User: The target is a GntR family transcriptional regulator from the Terrabacteria group.

Target sequence: MIQISYKDSRPIHEQVEDGIRRLVVSGALVPGEQLPSVRELASTLAINPNTIARAYRELEMQGYVCKVAGKGSFVSEGVPDDHQRITDLRSAFDEIATELLYLGIDLAALKKQLDKLACAMGGEGQND

Starting binder: SREELRRKARELERRINAFPEDKLPNARRVLRFLKRNFDRMSSTLIQITLHFLELEIRKEEAQ

Structure prediction before any mutation:
């Protein structure tokens, strides 16, 4: 049977963590907005509350969420610094790109690939 | 199932649109994200997003 749907096989706590991070980074959730309580979200997703609590703790440690005693969890007022994730991704990219170059991939081909990716994301430059 | 989640999303959209356009600004912002990205979201993320929409709608209904 063929089903057309997106499926995420990662551990559930990672899915929750990444999901909320995506909502914050995209601007779907803005600073100061309240997140669902751990118990509410756990009930909605039919999963262990400790799994949600773990995800919220990770988001708090990363600066995306802040906890206010007696009030709950909120999207952090400071813009979360994606620096660490960008730094990690840049390091992995450098390693892969270096390997490709040593294996003989043409530099112009790599540049063209990046341009294609940028255009696919709708990031066309102004000037023609 | 993804079809059930899509039906729920349409239901919540109808409930949101039953309010004046100046109501539910937070829910409307989240709904736009959901509609734009639905096919690229995991079921878990869709459920989180739908739960947020439900909470926003209920807050407005309680006023």
């Amino acid at each position: 049977m063929i089903q057309i749907s997106y499926k995420d096989s990662r551990p559930i706590h990672e899915q929750v963590e990444d999901g909320i991070r995506r909502l914050v980074v995209s601007g779907a959730l803005v600073p100061g907005e309240q997140l669902p309580s751990v118990r509410e979200l756990a009930s909605t997703l039919a999963i262990n509350p400790n799994t949600i609590a773990r995800a919220y703790r990770e988001l708090e440690m990363q600066g995306y969420v802040c906890k206010v005693a007696g009030k709950g969890s909120f999207v952090s007022e400071g813009v979360p610094d994606d620096h660490q994730r960008i730094t990690d991704l840049r390091s992995a990219f450098d390693e892969i790109a270096t390997e490709l170059l040593y294996l003989g991939i043409d530099l112009a081909a790599l540049k063209k690939q990046l341009d294609k990716l940028a255009c696919a994301m709708g990031g066309e430059g102004q000037n023609d | 199932s993804r079809e059930e989640l899509r039906r729920k999303a349409r239901e919540l959209e109808r409930r949101i649109n039953a309010f004046p356009e100046d109501k539910l600004p937070n829910a409307r912002r989240v709904l736009r994200f959901l509609k734009r990205n639905f096919d690229r979201m995991s079921s878990t993320l869709i459920q989180i997003t739908l739960h947020f929409l439900e909470l926003e709608i209920r807050k407005e209904e309680a006023q």

Expert: All structures and binding effects discussed here are computed predictions, not measurements.

User: Binder I48, in helix 3, rests against target V16, L41 and L45. Is binding lower or higher after I48V?

Expert: Lower, by prediction. The mutant has no reliable bound arrangement, so its contacts are unknown. Valine is one carbon shorter and may underfill this hydrophobic patch in the starting design, which remains the reference.

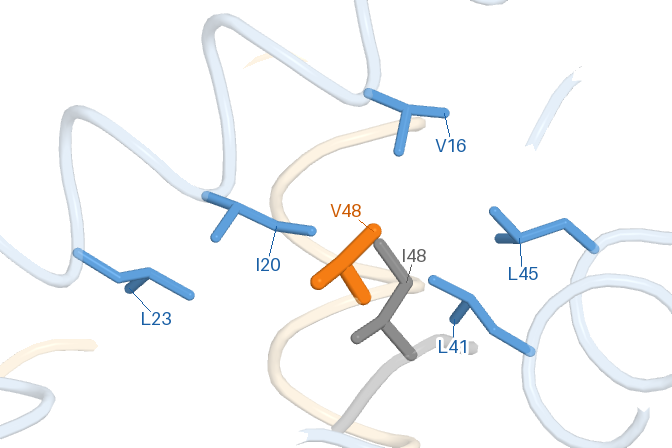
Binder I48V near target V16, L41 and L45, with the old side chain gray, the new one orange and target residues blue. The close-ups each come from a single predicted structure, whose polar contacts are dashed; only those that persist from model to model count as bonds in the text.

User: Binder R40 grazes target Y6 and R22, binder L45 lies against target G19, R22 and L23, and binder L55 meets target P36. Is R40Y+L45E+L55W a stronger binder?

Expert: Yes, it is predicted to be stronger and becomes the reference. Y40 contacts target I4, and W55 covers target Q34 and P36. E45 forms salt bridges with target R10 and R22, though it sits near the like-charged D8. Charge pairing and broader packing could both help, but no single replacement can take the credit.

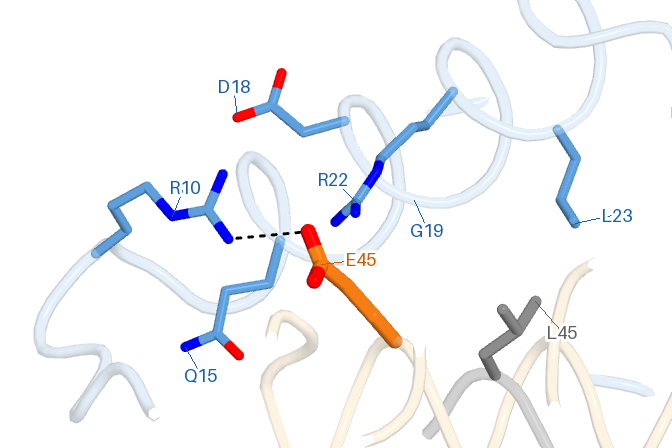
Binder L45E with target R10, G19, R22 and L23.

User: Binder N26 hydrogen-bonds to target E33, Q47 contacts target L45, and W55 covers target Q34 and P36. Before I order N26Y+Q47W+W55T, does it hurt binding?

Expert: Yes, predicted binding suffers badly, and the reference stays. No dependable complex emerges. Two new aromatic side chains may crowd the interface while threonine gives up tryptophan's broad surface, but these effects cannot be separated.

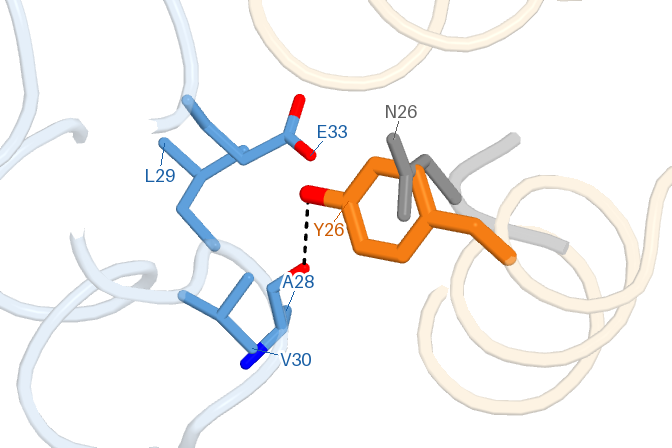
Binder N26Y near target A28, V30 and E33.

User: Binder T49, in helix 3, only brushes target L23. Is binding lower or higher after T49L?

Expert: Lower in the prediction, so T49 stays. Leucine does pack against target L23, but binder V30 loses contact with target A28, and binder S42 loses its hydrogen bond to target Q15. The extra bulk probably nudges neighbouring contacts apart.

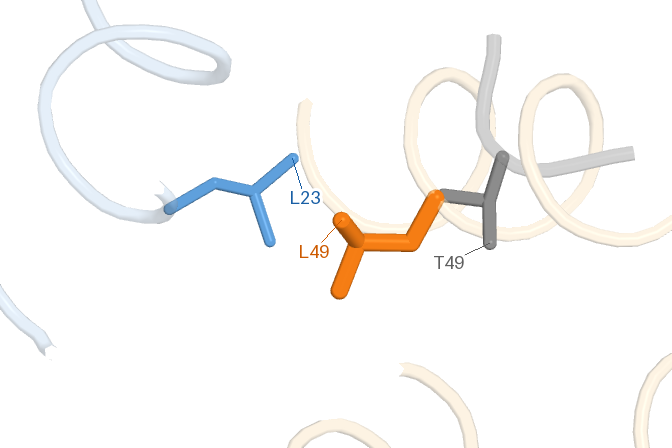
Binder T49L beside target L23.

User: Binder E45 pairs with target R10 and R22, touches G19 and lies near D8. Is E45D a stronger binder?

Expert: No, it is predicted to be weaker, so E45 stays. Aspartate keeps only the bridge to target R22. The binder shifts, and its F33, S42 and Q47 lose contacts with target R22, Q15 and L45, respectively. The charge is unchanged, so glutamate's longer reach seems to matter.

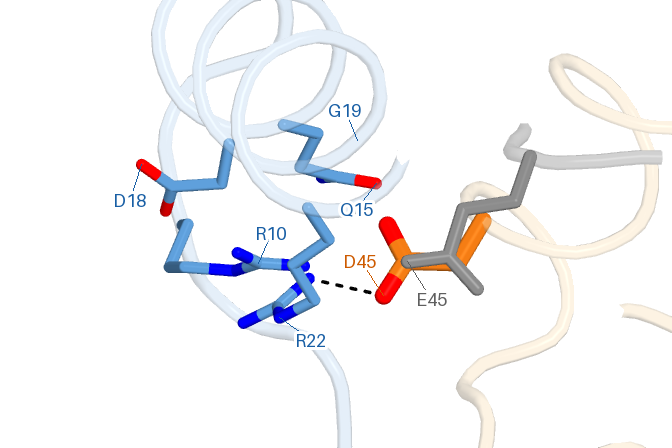
Binder E45D with target R10, G19 and R22.

User: Binder T44, early in helix 3, touches and hydrogen-bonds to target Q15. Would T44I hurt binding?

Expert: No, it is predicted to help, and this mutant becomes the reference. Isoleucine packs against target I12 and Q15. Covering the nonpolar I12 apparently outweighs losing the hydrogen bond.

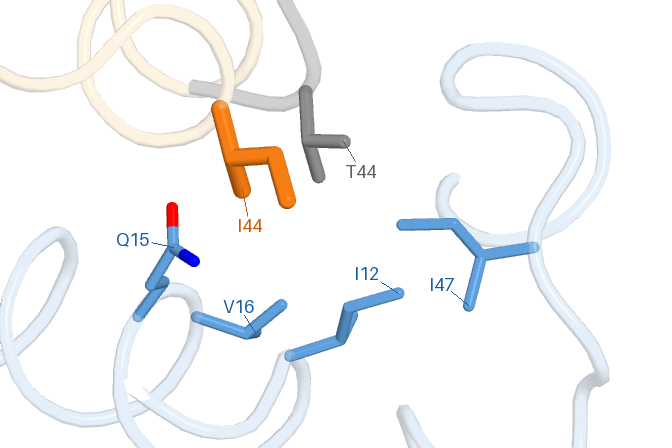
Binder T44I with target I12, Q15 and V16.

User: Binder R29, in helix 2, forms a salt bridge with target E33, hydrogen-bonds to the A28 backbone and lies against A28 and V30. Is binding lower or higher after R29Q?

Expert: Predicted binding is lower, so R29 stays. Glutamine makes just a hydrogen bond to the backbone of target S26. Binder F33 also loses target A28, and binder H51 loses its hydrogen bond to target T44. Arginine's length and charge likely secure this target loop together.

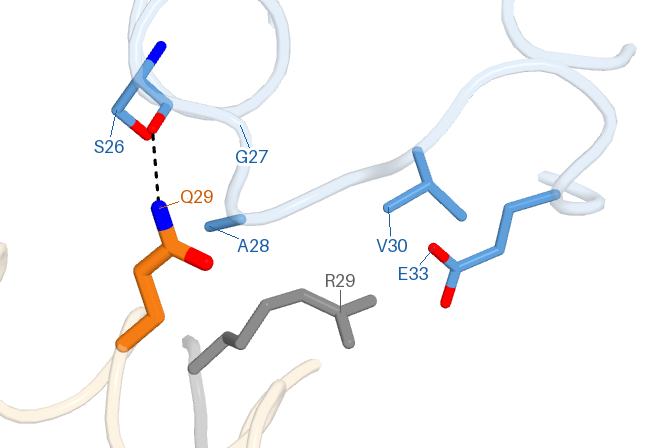
Binder R29Q with target S26, A28, V30 and E33.

User: In the current reference, binder N26 rests against target E33 without a hydrogen bond. Is N26S a stronger binder?

Expert: Yes, stronger by prediction, making it the new reference. Serine hydrogen-bonds to target E33. Its short side chain may place a donor more comfortably beside the carboxylate.

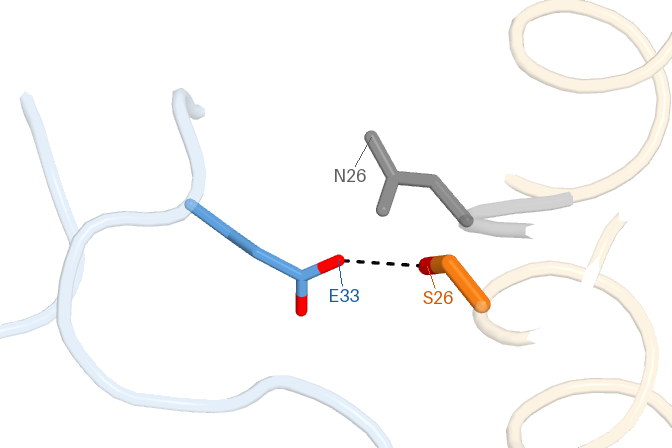
Binder N26S beside target E33.

User: Binder I44 packs against target I12 and Q15. Before I order I44F, does it hurt binding?

Expert: Yes, binding is expected to suffer, so I44 stays. Phenylalanine keeps those contacts and adds target V16, L45 and I47, but binder E45 loses its bridge to target R10. The ring may be too large to fit without disturbing its neighbour.

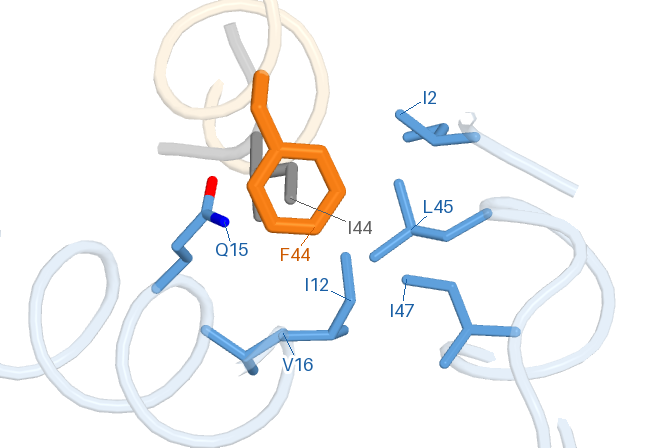
Binder I44F with target I12, Q15, V16, L45 and I47.

User: Binder S26 hydrogen-bonds to target E33, Y40 grazes target I4 and R22, and W55 lies on target Q34 and L35. Is binding lower or higher after S26N+Y40R+W55M?

Expert: Much lower, the prediction says, and the reference stands. N26 still bonds to target E33, but R40 has no lasting contact, M55 meets only target P36, and binder S42 loses its bond to target Q15. Undoing the favorable serine probably contributes, and losing both aromatic side chains may add to the cost.

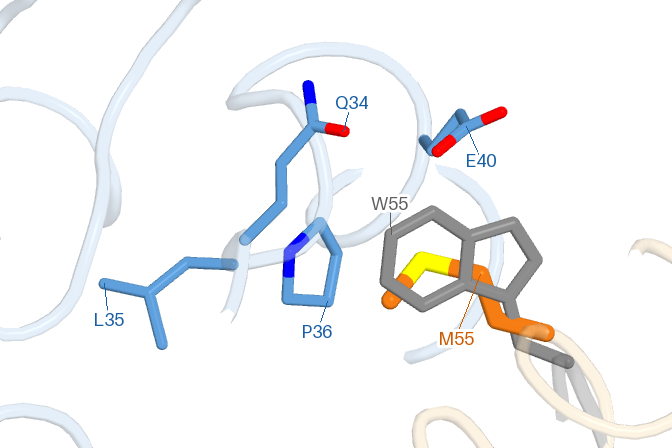
Binder W55M with target Q34, L35 and P36.

User: Binder E3 and R36 have no steady target contacts, while I48 touches target V16 and L45. Is E3F+R36K+I48V a stronger binder?

Expert: Yes, it is predicted to be stronger and takes over as the reference. V48 packs against target V16 and I20, while F3 and K36 make no persistent contacts. I48V alone is unfavorable in the starting design, so either the altered surroundings now suit valine or the other replacements act indirectly. The contacts don't settle which.

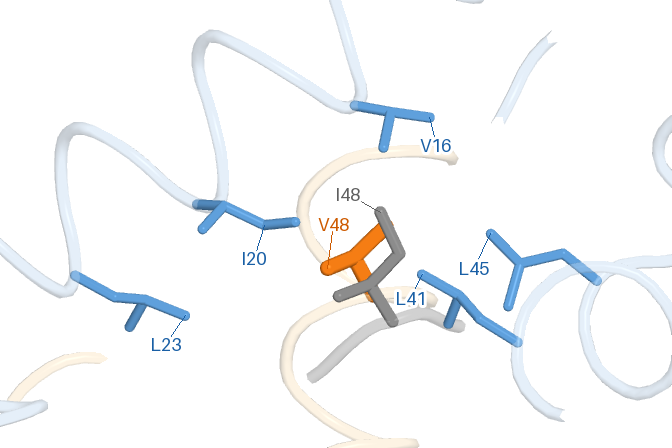
Binder I48V with target V16, I20 and L45.

User: Binder D39, in helix 2, makes no regular contact with the target. Would D39S hurt binding?

Expert: No, it is essentially neutral in the prediction, and D39 stays. Serine only skims target K7, probably too lightly to matter.

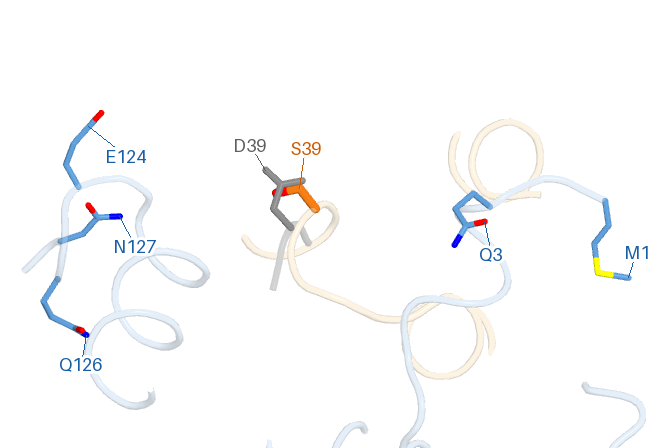
Binder D39S with target M1, Q3 and E124.

User: Binder M41, in a loop, brushes target R22, W55 lies on target L35 and P36, and R58 grazes target E40. Is binding lower or higher after M41L+W55Q+R58E?

Expert: Neither; predicted binding is about the same, so the reference is unchanged. L41 packs against target R22, and binder F33 gains target A28. Q55 keeps only target P36, and E58 has no stable contact. Gains and losses may cancel, and tryptophan appears replaceable in this combination.

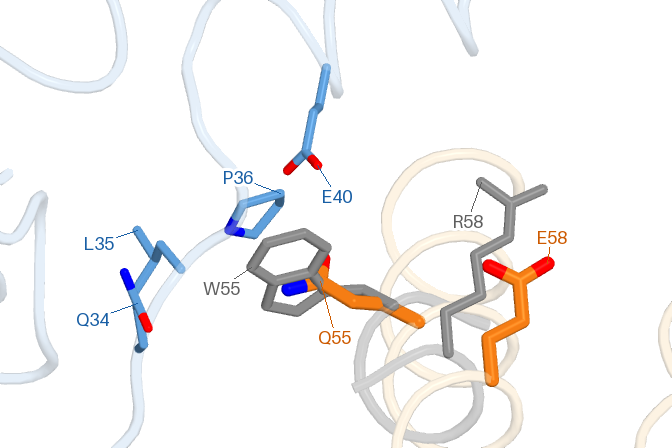
Binder W55Q+R58E with target L35, P36 and E40.

User: Binder T49 still makes only glancing contact with target L23. Is T49F a stronger binder?

Expert: No, it is predicted to be far weaker, and T49 stays. The ring contacts target G19 and L23, and binder V30 also reaches L23. However, binder S26 loses its bond to target E33, and binder R29 loses target V30. As with leucine, added bulk seems to unsettle helix 2's hold on the target loop.

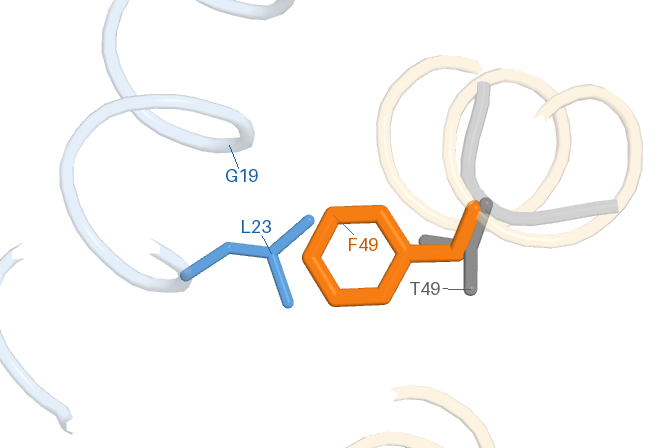
Binder T49F with target G19 and L23.

User: Binder Q47 touches target L45, F52 nestles among target I20, L29, L35 and P36, and K59 has no steady contact. Before I order Q47H+F52Q+K59E, does it hurt binding?

Expert: Yes, predicted binding falls sharply, so the reference holds. No trustworthy bound arrangement is found. Putting polar glutamine into F52's hydrophobic pocket is the likeliest cause, though that replacement is not isolated.

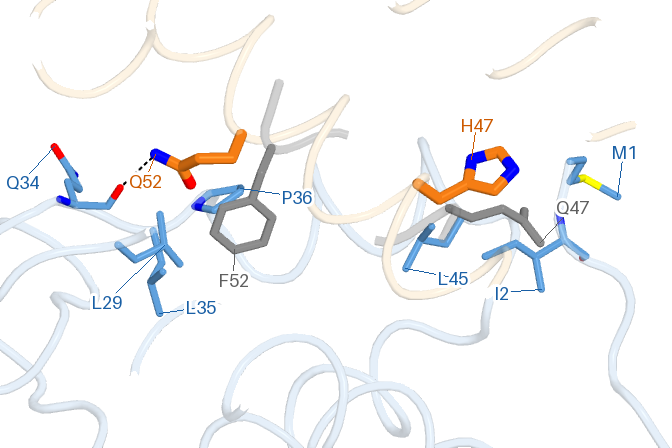
Binder F52Q+Q47H near target L29, L35, P36 and L45.

User: Binder D39 remains without a steady target partner. Is binding lower or higher after D39N?

Expert: Neither; it is predicted to be essentially the same, and D39 stays. Asparagine finds no partner either, suggesting that this charge matters little.

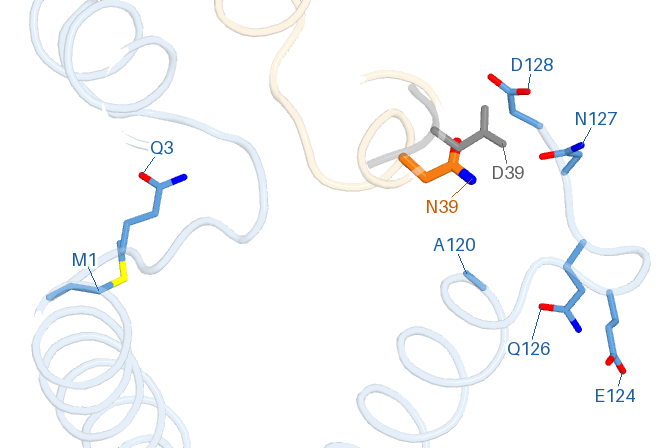
Binder D39N with target M1, Q3 and E124.

User: Which design is best overall, and what does this target want?

Expert: The best is the reference carrying E3F+N26S+R36K+R40Y+T44I+L45E+I48V+L55W. It is predicted to bind far better than the start, with a confidently modelled interface.

Final binder: SRFELRRKARELERRINAFPEDKLPSARRVLRFLKKNFDYMSSIEIQVTLHFLEWEIRKEEAQ

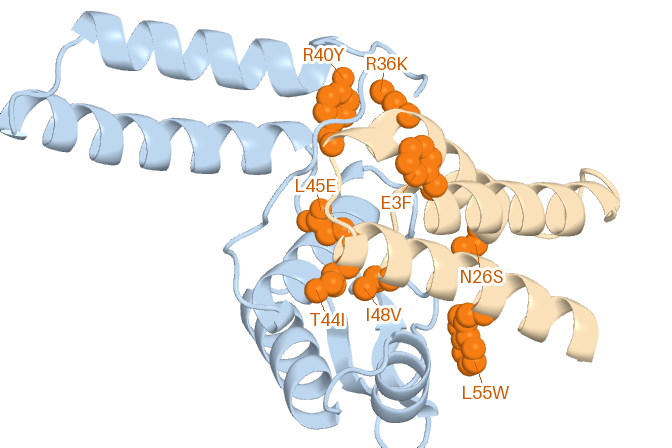
The final complex, with the target pale blue, the binder pale orange and side chains that differ from the start as orange spheres.

The predictions favor hydrophobic side chains of fitting size along binder helix 3: isoleucine at 44 against target I12 and Q15, valine at 48 against V16 and I20 in this background, and phenylalanine at 52 among I20, L29, L35 and P36. Binder F33 covers target R22, L23 and S26, H51 hydrogen-bonds to target T44, and W55 lies over target L35 and P36, though none of these three, nor F52, is changed alone.

Around that core, the predictions favor serine at 26 and arginine at 29, both engaging target E33, and glutamate at 45, long enough to reach target R10. Position 39 tolerates the small polar residues tried.

They disfavor leucine or phenylalanine at 49, phenylalanine at 44, aspartate at 45, glutamine at 29 and, probably, a polar residue at 52. A larger side chain can gain contacts yet lower predicted binding, apparently by disrupting more useful ones.